# Design notebook: a helical minibinder against a Ni2+-binding GTPase from Paenibacillus

Target, Ni2+-binding GTPase (possibly a single domain of it): MSEHESEWKQRIAELEQDQKLTPEAREIMQHLLNEVERLTLQNKNLRRAALKSTKQDRMSTKLKDALYE

Binder, starting design: MEDKSEEEEEEQAYEIFIEIFLFAMLLDLLTEQILFLIIVIIIIFFGADGYSPKMIEILIEMYIFIFELRQEIILLKYFHKLLKKLKD

Here is the predicted structure of the unmutated complex.
């Protein structure tokens, strides 16, 4: 869920405000946040595709039953 | 005596095989956790170079979450392949 991402962004912002965030760590954290975003979207798309496949199979079977009694 | 020595060698070999087998099973079970633990130790070690404990904590949390997402994606891709196969 994006709830984790918001929490991490807030904690990173607090570290930056306190000047406890090195430039190297900021770059790493930004890279990790980008990866989280990318993987979350990929996960959502894959789940959507799986659901669509299941619905199409059910519709096809329903049509078959209507034709064959 | 010599028979006893040969029997002791067989028993020692059996114990060694059991230890190797248990270690291999333990290694399979902990491979993912050992990898995370090693990464955590490395991050803590580099934390002495100016990385705060709070910063390291966030890095560990994000890495674990990313790992879990990648595992789920692999399972979803495999599940999708199976659904396609069943359609054929």
């Amino acid at each position: 869920m994006s709830e984790h991402e918001s929490e991490w962004k807030q904690r990173i912002a607090e570290l930056e405000q306190d000047q406890k965030l090195t430039p190297e760590a900021r770059e790493i954290m930004q890279h990790l946040l980008n990866e989280v975003e990318r993987l979350t979207l990929q996960n959502k798309n894959l789940r959507r595709a799986a659901l669509k496949s299941t619905k199409q199979d059910r519709m096809s079977t329903k049509l078959k039953d209507a034709l064959y009694e | 005596m010599e028979d006893k020595s040969e029997e002791e060698e067989e028993e020692q070999a059996y114990e060694i095989f059991i230890e190797i087998f248990l270690f291999a099973m333990l290694l399979d079970l902990l491979t993912e956790q050992i990898l995370f633990l090693i990464i955590v130790i490395i991050i803590i070690f580099f934390g002495a170079d100016g990385y705060s404990p709070k910063m390291i904590e966030i890095l560990i949390e994000m890495y674990i979450f990313i790992f879990e997402l990648r595992q789920e994606i692999i399972l979803l891709k495999y599940f999708h392949k199976l659904l396609k196969k069943l359609k054929d």

The structures and the rankings in this notebook are both computed; no binding was measured.

## Helix 2, from M62 to F79

The first variant carried two edits on binder helix 2, M62I and L69Y. It scored below the working design, which stayed as it was. In the working design, M62 sat among the target's W8, M29, L32 and L33, while L69 rested against L39 and N43. The model did not place either new side chain reliably, so the contacts cannot explain the result.

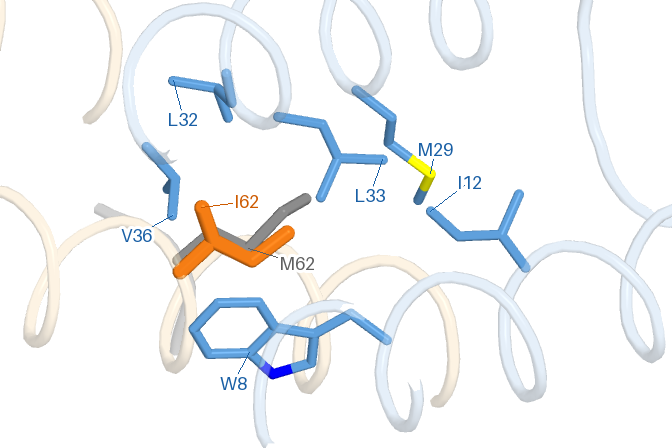
Binder edit M62I, with the old side chain in gray, the new one in orange and the target's W8, I12, M29, L32, L33 and V36 in blue. The close-ups each come from a single predicted structure, whose polar contacts are dashed; the text follows the consensus of the predictions, so the two can differ.

The next variant combined A13I on helix 1 with F79V on helix 2. It was superior by a wide margin in the score, and both edits were carried forward. Position 13 had no steady contact with the target before or after. F79 had leaned on the target's A50, and V79 lost that contact. The contacts therefore do not account for the gain, and the two edits were not tested apart.

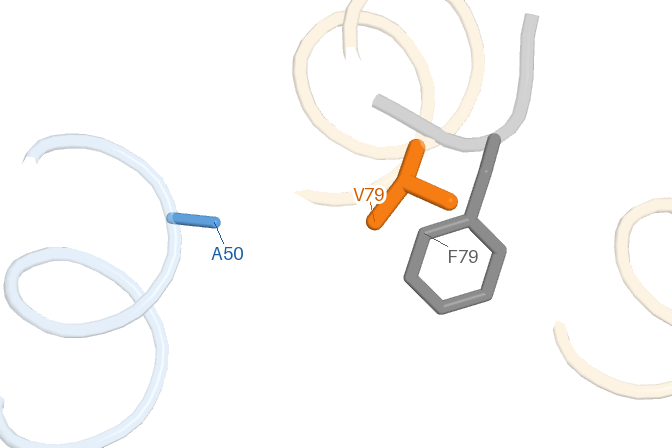
Binder edit F79V beside the target's A50.

## The greasy stripe of helix 2

M55E and I66A came together in the next variant, which the calculation strongly disfavored; neither edit was kept. M55 had been packed against the target's L15, L21 and M29. E55 kept L21 and M29 and gained hydrogen bonds to T22, both to its side chain and to its backbone, but lost L15. I66 had covered L32, E35, V36 and L39, whereas A66 only grazed V36 and L39. The likely reason is lost hydrophobic contact that the new hydrogen bonds did not repay, though the share of each edit is unknown.

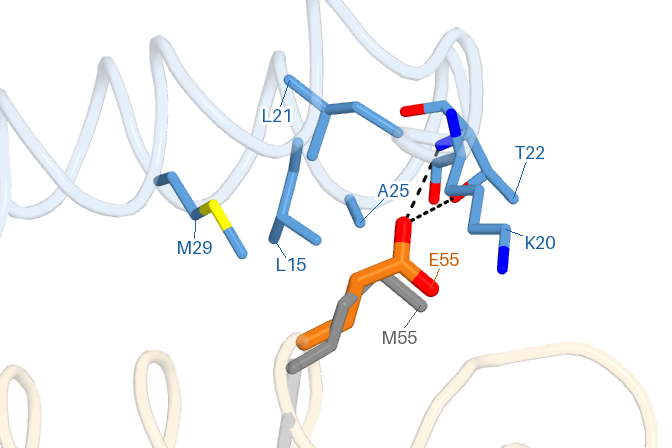
Binder edit M55E, with the target's L15, K20, L21, T22, A25 and M29.

The variant with I20F on helix 1 and I73K on helix 2 ranked lower, so the working design did not change. Position 20 had no steady target contact with either residue. I73 had nestled against the target's L39, Q42, N43 and L46. K73 kept only Q42, through a hydrogen bond, and brought its positive charge near the target's R38. Nearby, L69 gained contact with V36 and a hydrogen bond from its backbone to N43, while I66 lost L39. A charged side chain probably suits this largely greasy spot poorly.

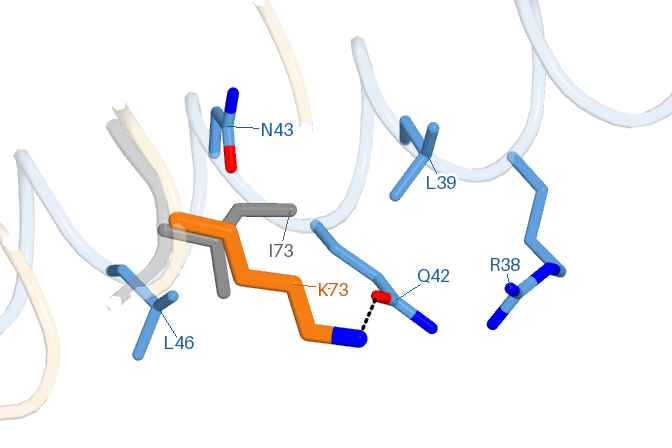
Binder edit I73K, with the target's R38, L39, Q42, N43 and L46.

L69M and K77L were then tried together, and this variant was predicted to weaken binding. Both edits were dropped. M69 kept L69's contacts with the target's L39 and N43 and added T40. L77 stayed against L46, just as K77 had. Nothing visible was lost, so the contacts leave the lower rank unexplained.

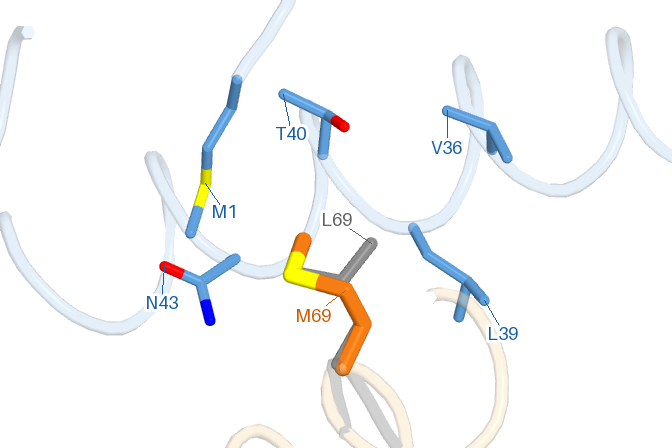
Binder edit L69M, with the target's M1, V36, L39, T40 and N43.

## E61 at the W8 and R11 corner

The next variant paired E61Q with L83A, both on helix 2. It was far inferior by the score, and the working design stood. E61 had made a hydrogen bond to the target's W8, packed against it, and formed a salt bridge with R11. Q61 kept the W8 contacts and made a hydrogen bond to R11, but a neutral side chain cannot form the salt bridge, which may be part of the cost. L83 had only brushed A50, S53 and T54, and A83 touched S53 alone, just as lightly.

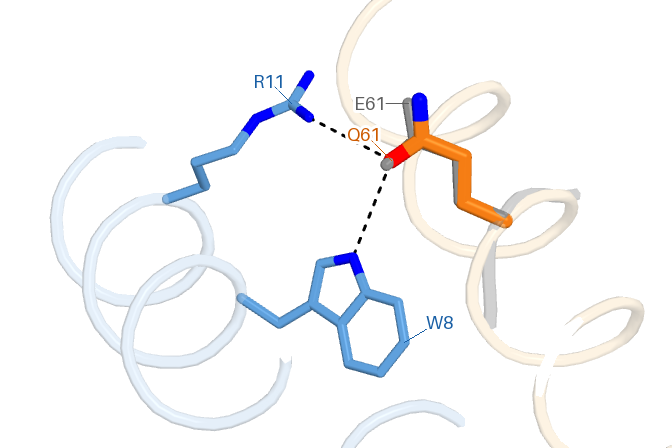
Binder edit E61Q, with the target's W8 and R11.

## The far end of helix 2

H80N and K87H made up the next variant. It ranked higher, and both edits joined the working design. H80 had rested on the target's A49. N80 instead sat against A50, and its side chain made hydrogen bonds to the backbone of L46 and A50. K87 had made only slight contact with Q56, while H87 formed hydrogen bonds to D57 and to the backbone of S53. The added polar contacts are a plausible reason for the gain, but the variant does not show which edit mattered more.

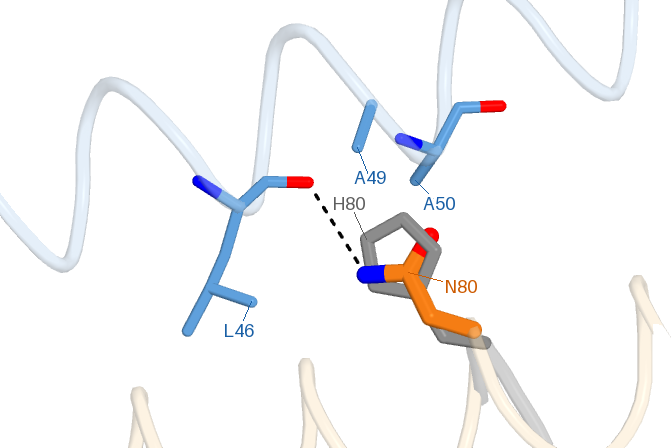
Binder edit H80N, with the target's L46, A49 and A50.

## E61 again, with its neighbors along helix 2

E61T was tried with K77R, and the variant scored far below the working design, which was kept. T61 still packed against the target's W8 but lost both the hydrogen bond there and the salt bridge with R11. R77 held the same contact with L46 as K77. The missing charge at position 61 is the likelier problem, since the contact at 77 did not change.

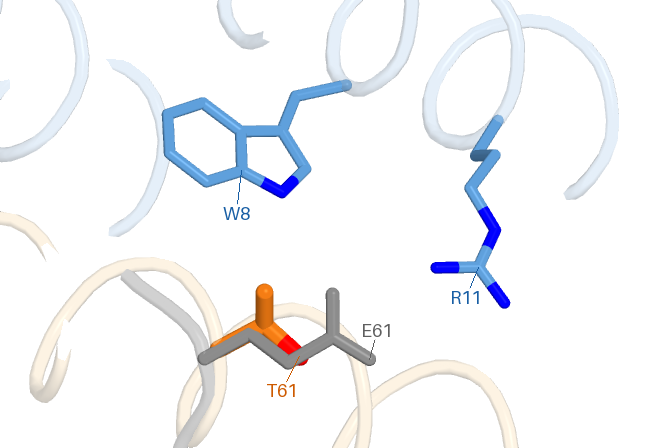
Binder edit E61T, with the target's W8 and R11.

Next came E9I on helix 1 with L76I on helix 2, a variant heavily disfavored by the calculation. Neither edit was kept. Position 9 had no steady contact with the target in either form, and I76 met the same L46 and R47 as L76 had. The contacts give no reason for so large a drop.

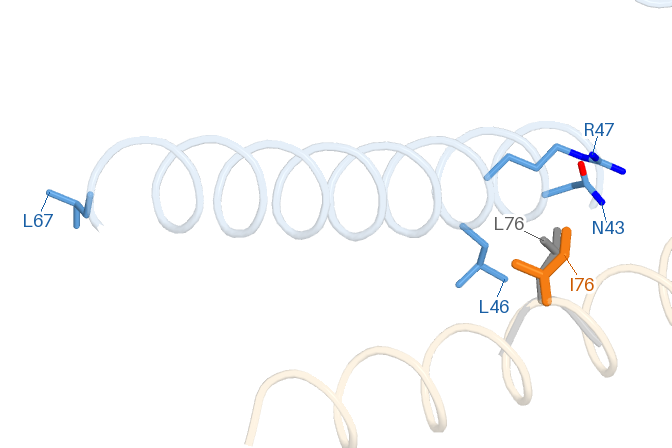
Binder edit L76I, with the target's N43, L46, R47 and L67.

F46H on helix 1 and E61F on helix 2 followed. This variant was predicted to weaken binding greatly, and the working design was unchanged. F46 had lightly touched the target's I28, and H46 lost even that. F61 had only a faint contact with W8 and none with R11. Phenylalanine has no charge to offer R11, which probably hurt, though F46H may have contributed.

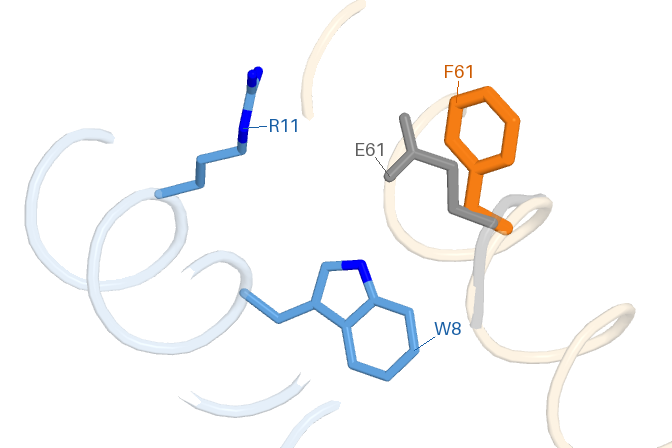
Binder edit E61F, with the target's W8 and R11.

The next variant joined I13K, which replaced the isoleucine brought in earlier, with I58V. It ranked lower, and I13 and I58 both stayed. K13 had no steady target contact, and neither had I13. V58 kept I58's contacts with the target's R11 and M29. Elsewhere, M55 gained A25 while K54 lost L15 and H87 lost its hydrogen bond to D57. With gains and losses this scattered, no clear cause stands out.

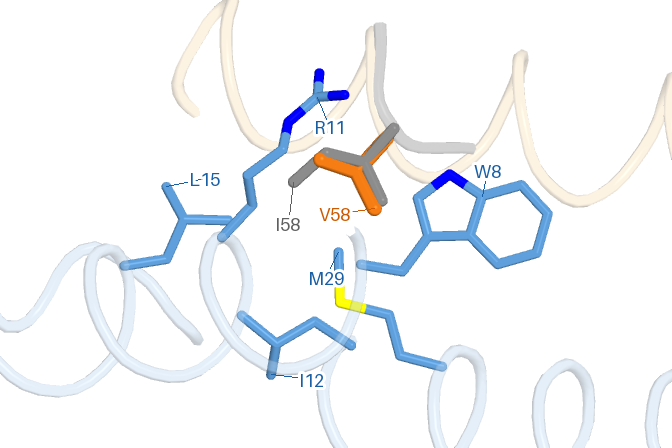
Binder edit I58V, with the target's W8, R11, I12, L15 and M29.

K54E and E61S made the next pair, and the variant was inferior by the score, so the working design held. E54 still lay against the target's L15 but placed its negative charge near the target's E14. S61 kept a hydrogen bond and packing with W8 but lost the salt bridge with R11. Both changes look electrostatically unfavorable, and they cannot be separated here.

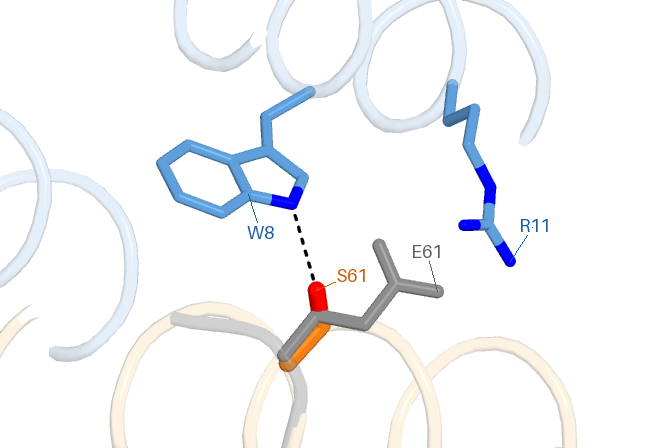
Binder edit E61S, with the target's W8 and R11.

E61Q returned, this time with L83G. The variant ranked far lower, and neither edit was adopted. Q61 again made hydrogen bonds to the target's W8 and R11 without the salt bridge. L83 had packed against A50, S53 and M59, while G83 only skimmed S53. The lost charge and the lost side chain could each have contributed.

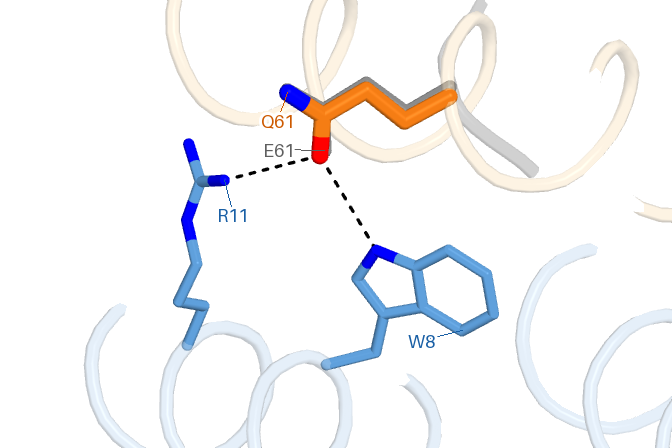
Binder edit E61Q, tried with L83G, with the target's W8 and R11.

## Helix 1 and the R47 side

F21E on helix 1 was combined with E72K on helix 2. The calculation favored this variant, and both edits were carried forward. F21 had no steady target contact, and E21 made only a slight one with S60. E72 had a hydrogen bond to the target's N43 and a salt bridge with R47, yet K72 kept no more than a light touch on N43. F17 gained contact with L63, while L83 lost A50. On contacts alone, the loss at position 72 would suggest a worse design, so the improvement remains unexplained.

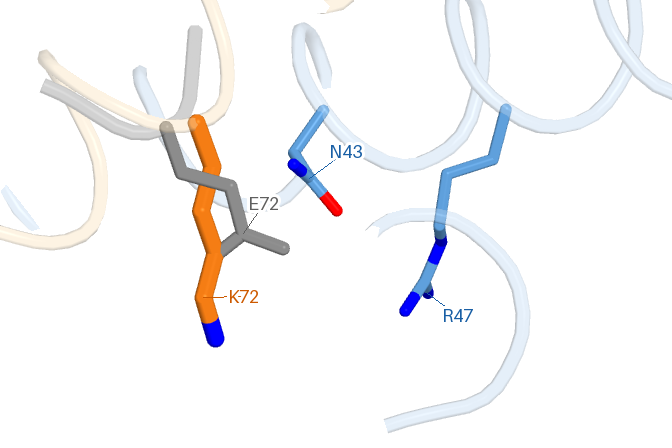
Binder edit E72K, with the target's N43 and R47.

F17N on helix 1 then came with M62I on helix 2. The variant scored below the working design, and F17 and M62 were retained. F17 had packed against the target's R58, M59 and L63, and N17 lost all three. I62 kept W8 and L32 but lost L33. Asparagine is smaller and more polar than phenylalanine, so it probably could not fill that greasy contact, though M62I may also have cost something.

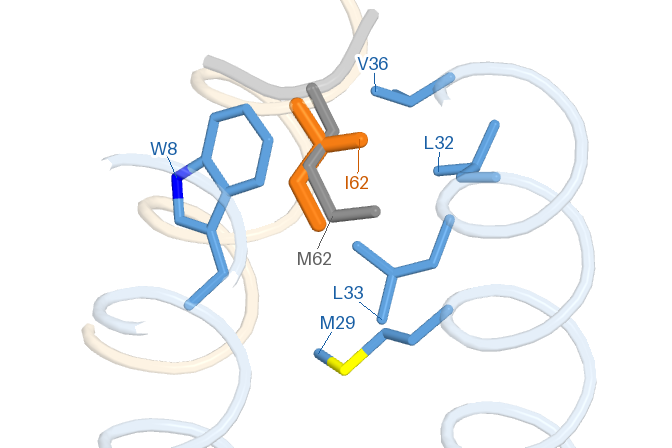
Binder edit M62I, tried with F17N, with the target's W8, M29, L32, L33 and V36.

The variant with S5T and H87N ranked about level with the working design, which was left as it was. Position 5 had no steady target contact with either residue. H87 and N87 each made the same slight contact with the target's S53, which fits the lack of change.

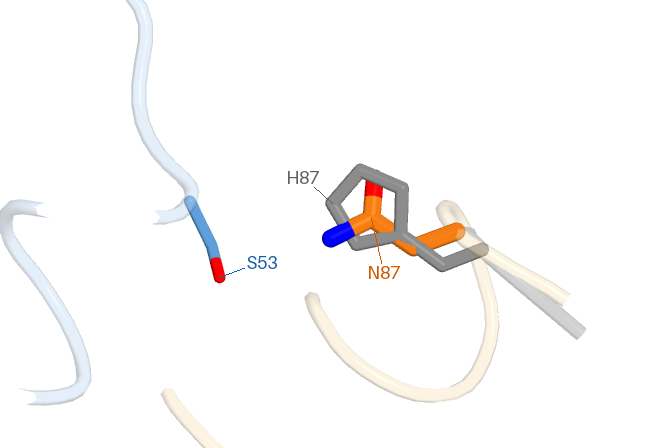
Binder edit H87N beside the target's S53.

## The resulting interface

The best design carried A13I, F21E, E72K, F79V, H80N and K87H, and was predicted to be far better than the starting design: MEDKSEEEEEEQIYEIFIEIELFAMLLDLLTEQILFLIIVIIIIFFGADGYSPKMIEILIEMYIFIFELRQKIILLKYVNKLLKKLHD

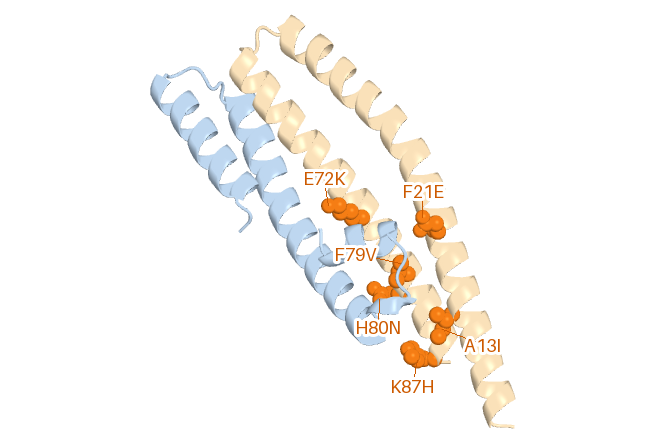
The whole final complex, with the target in pale blue, the binder in pale orange, and the side chains that differ from the start as orange spheres.

## What this target wants from a binder

The predictions favor a long greasy stripe on binder helix 2. M55, I58, M62, I66, L69, I73 and L76 line up against target residues running from R11 to R47, many of them hydrophobic. Every variant that changed one of these positions ranked lower, even some with little visible loss of contact. That argues for keeping both the greasy character and the particular side chain, although each edit was tested with a partner.

The steadiest lesson is at E61. Glutamine, threonine, phenylalanine and serine all ranked lower there, and all lost the salt bridge with the target's R11. Partner edits were always present, but the predictions favor a negatively charged residue that also meets W8. E57 makes a salt bridge with R11 as well, and R70 makes one with the target's E35; neither was tested.

On helix 1, the predictions favor an aromatic residue at F17, against R58, M59 and L63. At position 13, isoleucine came with a gain and lysine with a loss, and in the final model I13 lies against R58. At the far end of helix 2, N80 reaches the backbone of L46 and A50, while position 87 seems tolerant.

The main things to avoid are neutral residues at 61, a lysine at 73, and trimming the large side chains at 66 and 17. Contacts are still an incomplete guide: E72K gave up a salt bridge in a variant that ranked higher, and L76I kept its contacts in one that ranked far lower.